# A nanobody against a DUF3576 domain protein

The surface this nanobody covers is made mostly of loops, with a few residues from neighboring strands. Prolines, leucines, isoleucines and aromatic rings lie there alongside exposed glutamates. It belongs to a DUF3576 domain-containing protein from Gammaproteobacteria.

Target sequence: MAYRYKWIFLVICLSACNELEQNKYYPPLEGPIEENTVTLDKNFNTIWPELILLTQNNANAIVKEQNGLIVAELVLPEVSKYIDCGMMNDEIYVDYIHRIFESSLTAKVYIELSEVDSASSNIKINIAFTFISLESGTTWNFNTNKPAIIWVANPAEGALPQRICISKNTLEANFIKKIRSL

Starting nanobody (VHH): QVQLQESGGGLVQAGGSLRLSCAASEHSVGIALMGWFRQAPGKEREFVAAIIRVASIPYYADSVKGRFTISRDNAKRTQYLQMSSLKPEDTAVYYCAASRPIDGSRPADEYDYWGQGTQVTVSS

In silico complex, binder last:
Amino acid sequence: MAYRYKWIFLVICLSACNELEQNKYYPPLEGPIEENTVTLDKNFNTIWPELILLTQNNANAIVKEQNGLIVAELVLPEVSKYIDCGMMNDEIYVDYIHRIFESSLTAKVYIELSEVDSASSNIKINIAFTFISLESGTTWNFNTNKPAIIWVANPAEGALPQRICISKNTLEANFIKKIRSL
Amino acid sequence: QVQLQESGGGLVQAGGSLRLSCAASEHSVGIALMGWFRQAPGKEREFVAAIIRVASIPYYADSVKGRFTISRDNAKRTQYLQMSSLKPEDTAVYYCAASRPIDGSRPADEYDYWGQGTQVTVSS
């Protein structure tokens, strides 16, 4: 009696344990609807030096500054603040990766200043993210306008994507907010 | 419980066009990917096209690339398959499919939810 019920319970438990052990990945469903441009009522020559200084104060390094283009680099220790790569079960996926493999996030910020007319200028922000899972060596690149869609090698037709990462627009919005104060 | 409803199938002459629709029920909040499959008599079901919800990113089987376009109406929970330059070999039952979690290791025909299918017949 007890031995027979013990075997039935084990079979049920093994099936349930197998289902509970299977990780489920939930990709991001919606991106933020936020602007990554701003127009200022100041001409190009007035804004340009102010924009360089603002960028110097808010980045780890400026790599390029010429012809209305600033390229800057940042290290982003709070990964989940800036990117959304979905969920593994109930855990934020980038936190899951960091817990298992360690991780890093860096960004290359592209700030484009262009003349609208003699009295006004437009500024556009695009950020290129590099997310690295350190122990696995996996690198994912994506940007403000283009998500990462990660596929298994040589996917069959109709295969589901393995992973998806998007910008949360938080870094872009932070730069835009500061630029509006110029 | 996600429910998918296809519409727009029918009879069309070779070279013609047809637009299929797939509406998802209000329980579709967690759907990350929707797609289309087709099955001709005596053949295995095959992938046609899919669209990833975030950023509305489409992808296609090679046999339909350039002729079919998948799109999504964000407000209506509806996706569309615009079929152009139709050929007799496109004759099949077309199924709408959807997946909540994404796992690229799963076989192509194991999407979580399926519609009832709509017949497309392309006459020569």
């Amino acid at each position: 009696m007890a031995y027979r019920y013990k075997w039935i319970f084990l079979v049920i438990c093994l099936s349930a344990c197998n289902e509970l052990e299977q990780n489920k990945y939930y990709p991001p469903l919606e991106g933020p609807i936020e602007e990554n441009t701003v127009t200022l009522d100041k001409n190009f020559n007035t804004i340009w030096p102010e924009l360089i200084l603002l960028t110097q104060n808010n980045a780890n390094a400026i790599v390029k500054e010429q012809n209305g283009l600033i390229v800057a680099e940042l290290v982003l220790p709070e990964v989940s603040k800036y990117i959304d790569c979905g969920m593994m079960n109930d855990e934020i996926y980038v936190d899951y990766i960091h817990r298992i493999f360690e991780s890093s996030l860096t960004a290359k910020v592209y700030i484009e200043l262009s003349e609208v007319d003699s009295a006004s200028s437009n500024i556009k922000i695009n950020i290129a993210f590099t997310f690295i899972s350190l122990e696995s060596g996996t690198t994912w690149n994506f940007n403000t306008n283009k998500p990462a869609i990660i596929w298994v090698a040589n996917p069959a037709e109709g295969a589901l994507p393995q992973r998806i990462c998007i910008s949360k627009n938080t870094l872009e919005a932070n730069f835009i907010k500061k630029i509006r104060s110029l | 419980q996600v429910q998918l409803q296809e519409s727009g199938g029918g009879l069309v002459q070779a070279g013609g066009s047809l637009r299929l629709s797939c509406a998802a029920s209000e329980h579709s909040v967690g759907i990350a990917l929707m797609g289309w499959f087709r099955q001709a008599p005596g053949k295995e079901r095959e992938f046609v096209a899919a669209i990833i919800r975030v950023a509305s990113i489409p992808y296609y089987a090679d046999s339909v690339k350039g002729r079919f376009t998948i799109s999504r109406d964000n407000a209506k929970r509806t996706q569309y398959l615009q079929m152009s330059s139709l050929k007799p070999e496109d004759t099949a039952v077309y199924y709408c499919a959807a997946s909540r979690p994404i796992d690229g290791s799963r076989p192509a025909d194991e999407y979580d939810y399926w519609g009832q299918g709509t017949q497309v017949t392309v006459s020569s």

Every structure and outcome here is computed, and no affinity has been measured. Residues are numbered sequentially along each chain, not by an antibody scheme. Each mutant carries one mutation in the binder and is compared with the parent, the best design up to that point.

## Isoleucine in place of Leu33

Binder Leu33, in CDR1, rests against target Leu160 and Pro161. With isoleucine here, predicted binding rises, and the mutant becomes the parent.

Ile33 touches the same residues, while binder Ile102 gains contact with target Gln162. The isomer branches closer to the backbone and may fit this nonpolar spot more snugly, though the contacts do not settle the cause.

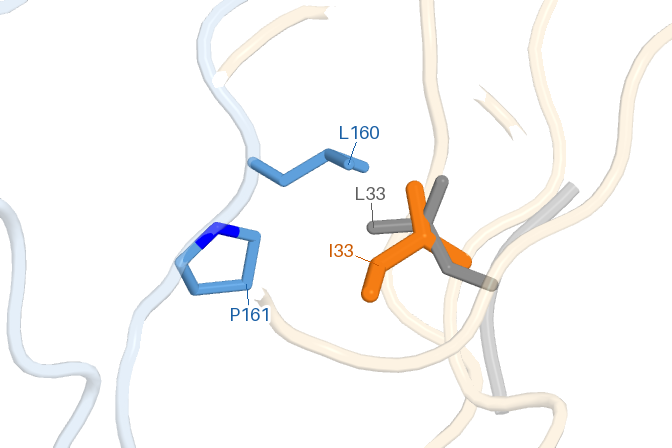
Isoleucine in place of Leu33 beside target Leu160 and Pro161, with the old side chain gray, the new one orange and target residues blue. Only one of the repeated predictions is pictured each time, with dashes for its possible hydrogen bonds; the description keeps to bonds found in a majority of the models.

## Tryptophan in place of Tyr59

In CDR2, Tyr59 lies against target Trp151 and hydrogen-bonds to the backbone of target Ala159. The computed effect of tryptophan is negative for binding.

Trp59 keeps Trp151 and reaches target Pro161, and binder Ala108 picks up Ala159, but the hydrogen bond is gone. The added packing apparently does not make up for the tyrosine's fit and polar contact.

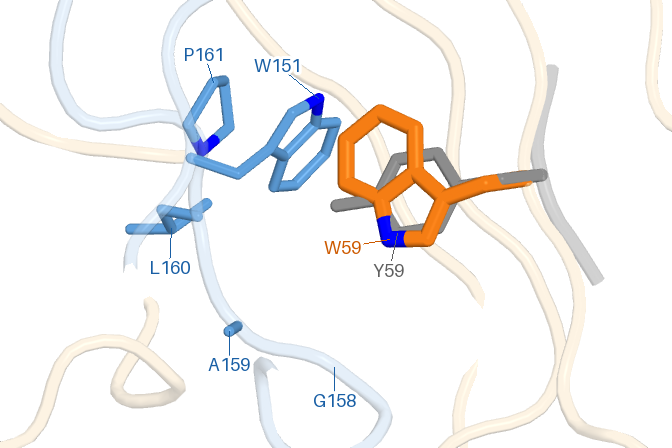
Tryptophan in place of Tyr59, with target Trp151 and the stretch from Gly158 to Pro161.

## Proline in place of Ile57

Ile57, also in CDR2, covers target Pro147 and Ile149. The proline mutant is predicted to be a far worse binder than the parent.

Pro57 makes no lasting target contact, and binder Ala55 also loses Pro147. Proline has a shorter reach and restricts the backbone, so it probably disturbs the loop as well as uncovering the nonpolar patch.

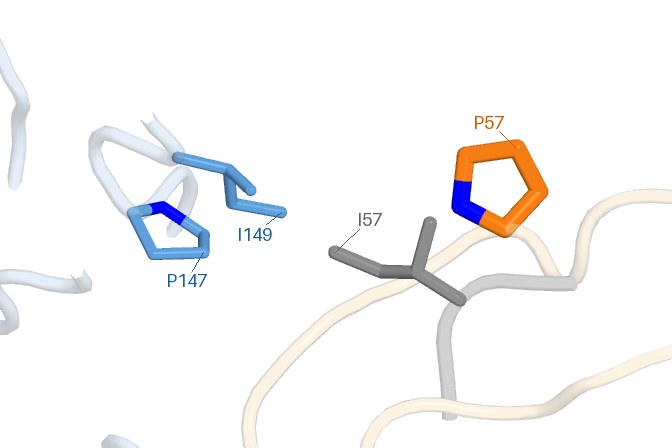
Proline in place of Ile57, with target Pro147 and Ile149.

## Tryptophan in place of Tyr111

The ring of Tyr111, in CDR3, sits against target Leu160. With tryptophan, modelled binding holds steady, and the parent stays.

Trp111 retains Leu160 and adds a hydrogen bond to the backbone of target Gly158. Either ring seems able to cover the leucine, and the extra bond brings no evident benefit.

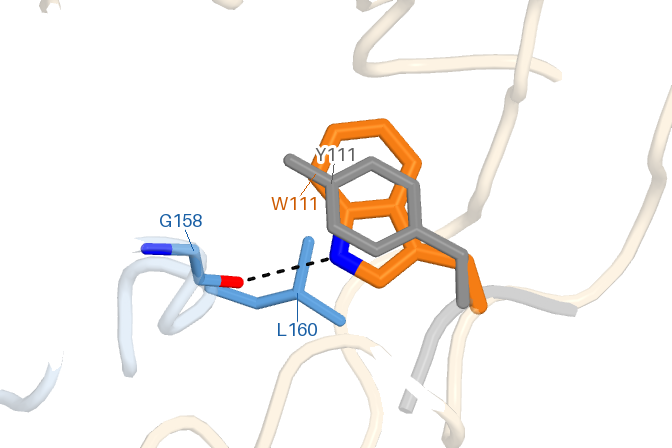
Tryptophan in place of Tyr111, with target Gly158 and Leu160.

## Leucine in place of Ile57

This mutation swaps the isoleucine lying on target Pro147 and Ile149 for its isomer. The computed result is flat for binding, so Ile57 is kept.

Leu57 holds Ile149 but not Pro147, and binder Ala61 gains contact with target Glu157. Set beside the proline mutant, this suggests that a sizable aliphatic side chain on an undisturbed backbone matters more than exact branching.

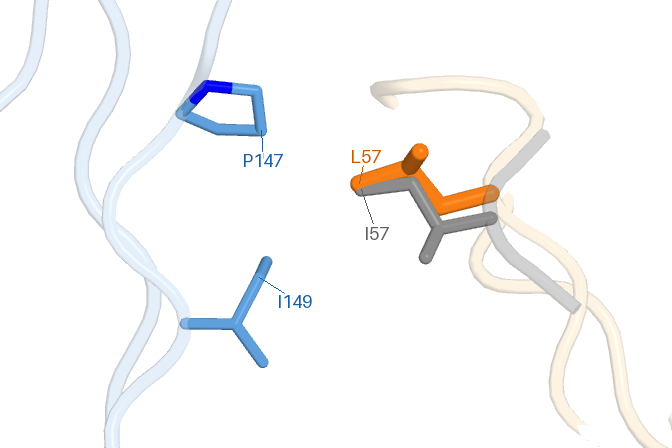
Leucine in place of Ile57, with target Pro147 and Ile149.

## Valine in place of Ala32

The methyl group of Ala32, in CDR1, meets target Pro27. The valine mutant is expected to bind less well than the parent.

Val32 still touches Pro27, but binder Ile57 loses target Ile149. The extra bulk finds no new partner and may push the binder slightly out of position.

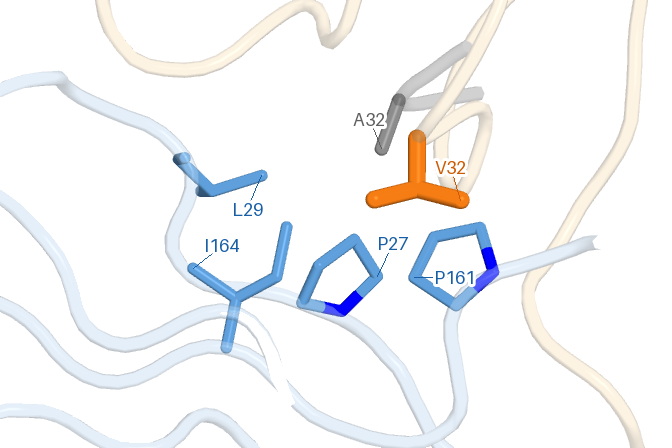
Valine in place of Ala32, with target Pro27, Leu29, Pro161 and Ile164.

## Glycine in place of Tyr111

Glycine removes the whole side chain that Tyr111 sets against target Leu160. Predicted binding drops sharply.

The mutant cannot be placed on the target with confidence, so its contacts are unknown. The ring may be needed to cover Leu160, to support the shape of CDR3, or both.

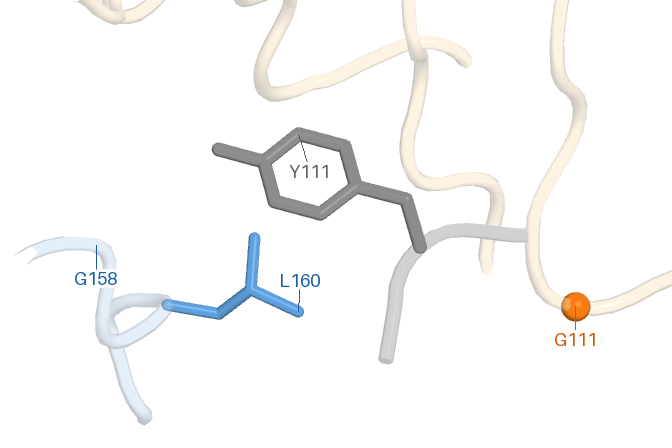
Glycine in place of Tyr111, overlaid on the parent's pose, with target Gly158 and Leu160.

## Leucine in place of Ile52

Ile52, in CDR2, contacts target Ile149 and Pro161. Leucine makes little computed difference to binding and is not carried forward.

Leu52 keeps Pro161 and trades Ile149 for target Ile164, while binder Tyr59 loses its hydrogen bond to Ala159. This nonpolar patch seems to accept either isomer. The lost bond also suggests that its absence alone may not explain the Trp59 result.

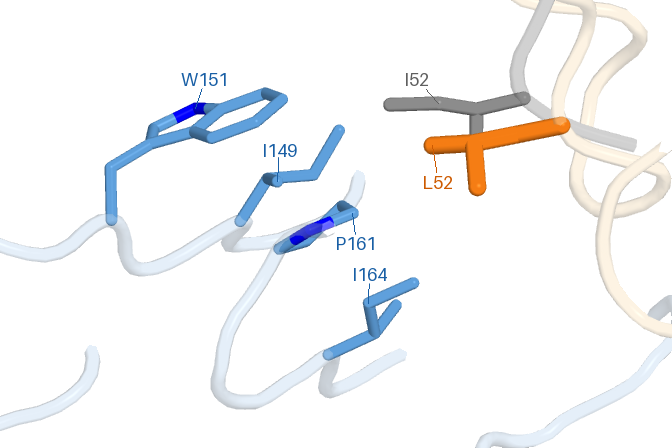
Leucine in place of Ile52, with target Ile149, Trp151, Pro161 and Ile164.

## Serine in place of Tyr111

Serine offers a hydroxyl group but no ring where Tyr111 meets target Leu160. This mutant is modelled as a much poorer binder than the parent.

Again, no reliable arrangement of the complex emerges. Since tryptophan is tolerated and neither glycine nor serine is, the position probably depends on a large hydrophobic surface.

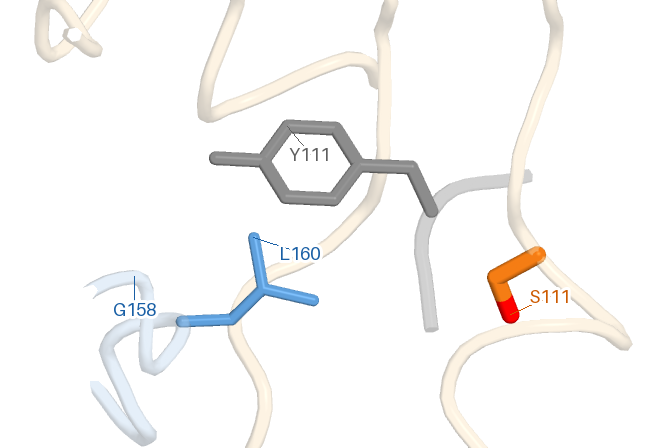
Serine in place of Tyr111, overlaid on the parent's pose, with target Gly158 and Leu160.

## Proline in place of Arg53

Arg53, in CDR2, leans on target Leu29 and forms a salt bridge with target Glu30. With proline, predicted binding falls steeply.

Pro53 has no persistent contact with the target. The mutation removes both the charge and a backbone NH while constraining the loop, and this mutant alone cannot separate those effects.

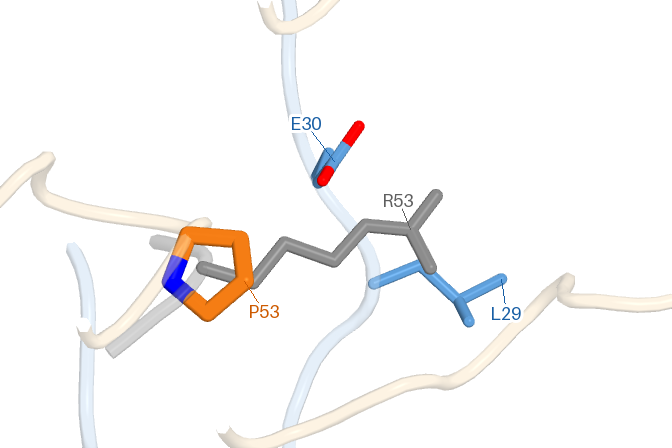
Proline in place of Arg53, with target Leu29 and Glu30.

## Tyrosine in place of Val29

The binder's Val29, in CDR1, only grazes the target's Leu29. The computed effect of tyrosine is neutral, and the parent is unchanged.

Tyr29 finds no stable partner on the target. The position appears to lie at the rim of the interface, where a larger ring has little to act on.

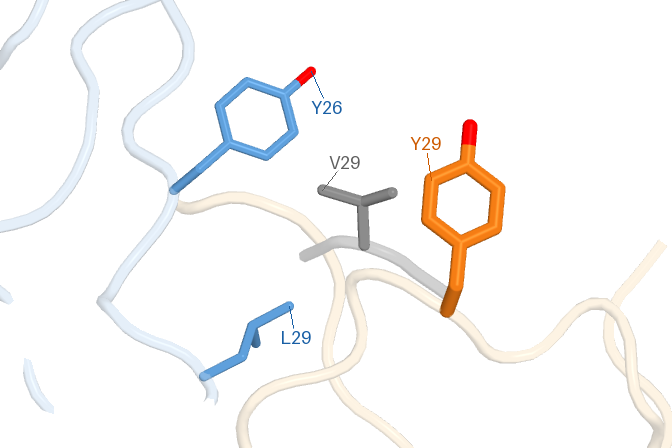
Tyrosine in place of binder Val29, with target Tyr26 and Leu29.

## Serine in place of Arg53

Serine shortens and neutralizes the side chain that reaches target Leu29 and Glu30. The mutant is predicted to bind about as well as the parent, which is retained.

Ser53 loses both contacts. Elsewhere, binder Ala61 and Arg100 gain target Glu157 and Tyr26, respectively, while binder Ser99 and Ile102 lose Leu160 and Gln162. The salt bridge thus looks dispensable, which points to backbone restriction as the likelier problem with proline.

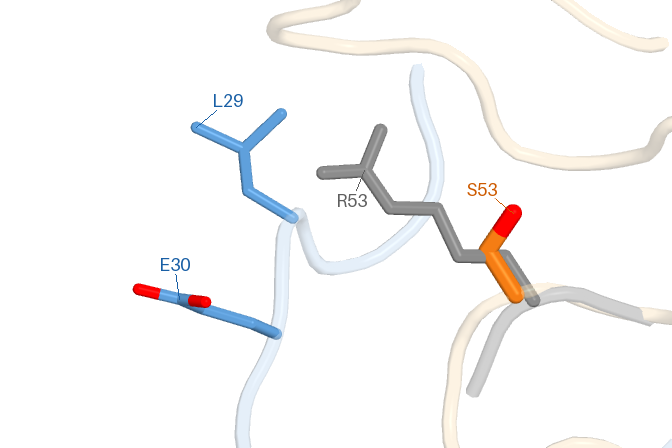
Serine in place of Arg53, with target Leu29 and Glu30.

## Glycine in place of Val54

Val54, in CDR2, nestles against target Leu29 and Ile166. With glycine, modelled binding drops a long way.

Gly54 merely brushes Ile166 and the target stretch from Pro28 to Gly31, although binder Ile52 gains target Ile164. Losing the valine probably leaves a hydrophobic gap, and glycine may also loosen the loop.

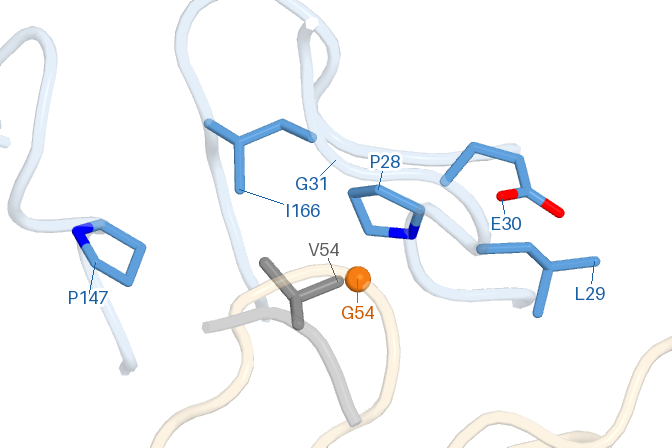
Glycine in place of Val54, with target Pro28 to Gly31, Pro147 and Ile166.

## Isoleucine in place of Ser99

Ser99, in CDR3, touches target Leu160 in the parent. The computed outcome for isoleucine is essentially level, so serine stays.

Ile99 also touches Leu160, but binder Ile33 loses that residue and binder Ile102 loses target Gln162. The larger side chain may simply displace a neighbor from an already well-covered leucine.

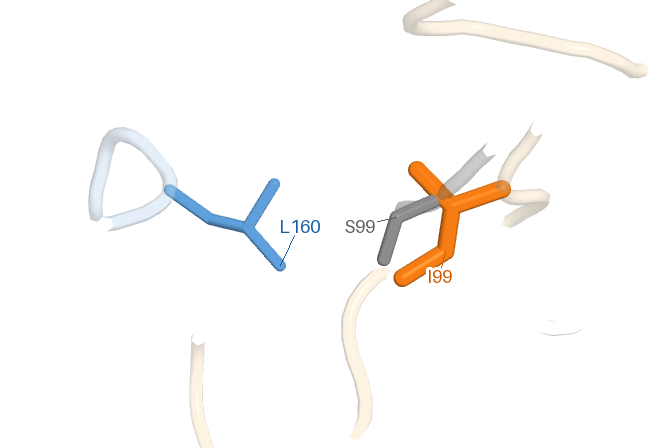
Isoleucine in place of Ser99, with target Leu160.

## Aspartate in place of Arg106

Arg106, in CDR3, makes only glancing contact with target Leu160. The aspartate mutant is expected to be about as good a binder as the parent, and is not adopted.

Asp106 does not engage the target, and binder Ser99 and Ile102 lose Leu160 and Gln162, respectively. Tolerance of a charge reversal suggests that this side chain mostly faces solvent.

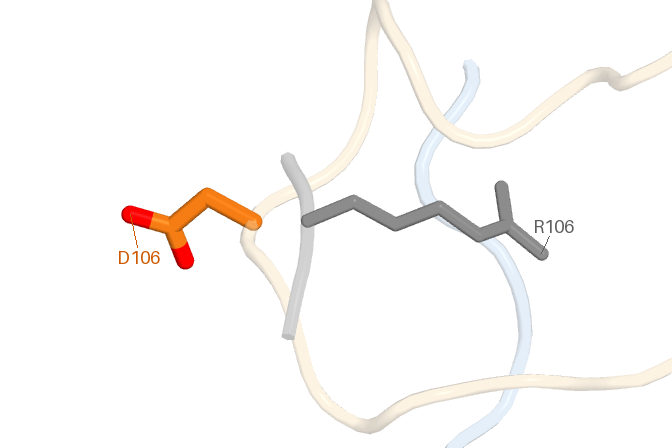
Aspartate in place of Arg106, with the parent overlaid on the mutant's pose and no target residue near enough to draw.

## Proline in place of Ala108

In the parent, the backbone of Ala108, in CDR3, hydrogen-bonds to the backbone of target Leu160. With proline, predicted binding rises, and this mutant, which retains Ile33, becomes the parent.

Pro108 gives up that bond and lies along target Ala156, Glu157, Gly158 and Ala159. Binder Ala61 and Arg100 gain Glu157 and Tyr26, while Ser99 and Ile102 lose Leu160 and Gln162. The same peripheral shifts occur in the neutral Ser53 mutant, so the benefit more likely comes from the ring fitting this target loop, perhaps with some stiffening of CDR3.

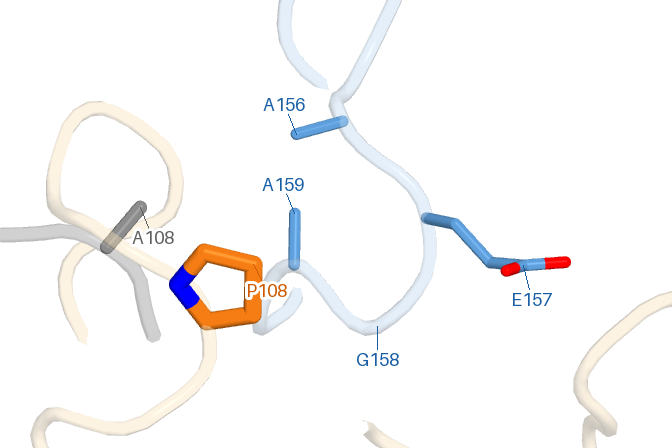
Proline in place of Ala108, with the earlier binder overlaid on the mutant's pose and target Ala156 to Ala159 drawn.

## Tyrosine in place of Arg53

In the new parent, Arg53 rests on target Leu29 and Glu30 and keeps its salt bridge to the latter. Tyrosine is computed to weaken binding.

Tyr53 makes no consistent target contact, and binder Pro108 loses target Ala156 and Glu157. Serine was tolerated in the previous parent, so lost charge is unlikely to be the whole explanation. The bulky ring may shift how the binder sits.

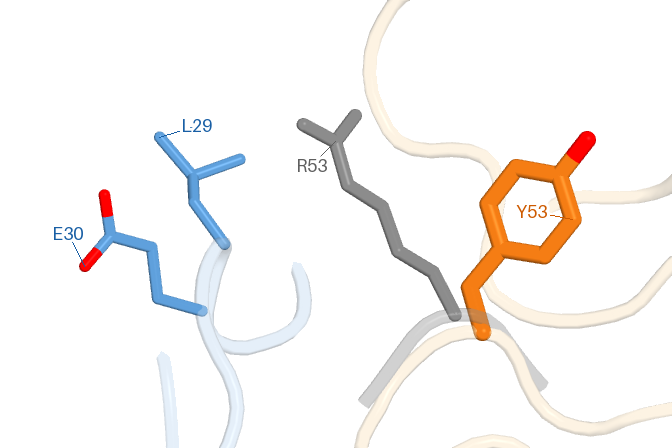
Tyrosine in place of Arg53, with target Leu29 and Glu30.

## Alanine in place of Gly104

The backbone of Gly104, in CDR3, hydrogen-bonds to target Gln162. The alanine mutant is predicted to be a weaker binder than the parent.

Ala104 touches Gln162 without that bond, and binder Ala61 loses target Glu157. The added methyl group may block the close approach, or disfavor a backbone conformation that glycine adopts easily.

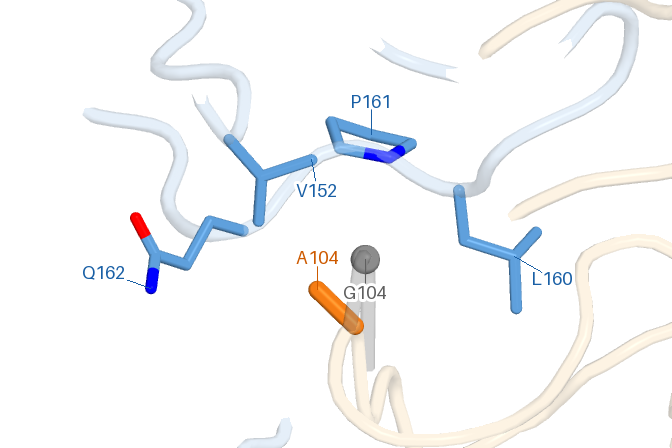
Alanine in place of Gly104, with target Val152, Leu160, Pro161 and Gln162.

## The final design

The best design carries isoleucine in place of Leu33 and proline in place of Ala108. It is predicted to bind far better than the starting nanobody, and its interface is modelled with confidence.

Final sequence: QVQLQESGGGLVQAGGSLRLSCAASEHSVGIAIMGWFRQAPGKEREFVAAIIRVASIPYYADSVKGRFTISRDNAKRTQYLQMSSLKPEDTAVYYCAASRPIDGSRPPDEYDYWGQGTQVTVSS

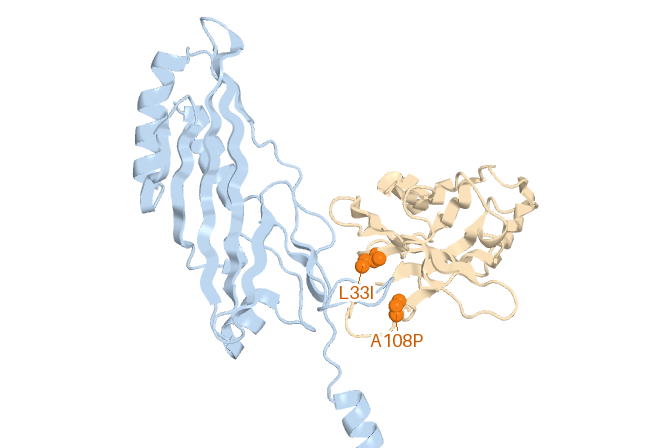
The whole final complex, with the target pale blue, the binder pale orange and the side chains that differ from the start as orange spheres.

## What this target wants from a binder

The predictions favor close nonpolar cover of the target loop running from Ala156 to Pro161. On the binder, that means isoleucine at 33 and a large aromatic residue at 111, both against Leu160, with proline at 108 along the loop. Tyrosine is preferred to tryptophan at 59, next to target Trp151, and glycine to alanine at 104, where the backbone bonds to target Gln162. Binder Phe47, Pro101 and Ile102 also line the interface but remain untested.

In CDR2, the predictions favor aliphatic side chains: isoleucine or leucine at 52 and 57, over the patch around target Ile149, and valine at 54 against target Leu29. Arginine at 53 pairs with target Glu30, although serine does about as well. Binder positions 29, 99 and 106 tolerate the changes tried, without predicted gain.

The changes that the predictions disfavor most are small residues at 111, glycine at 54 and proline at 53 or 57. Added bulk at 32, 59 or 104 and tyrosine at 53 carry a smaller but clear predicted cost.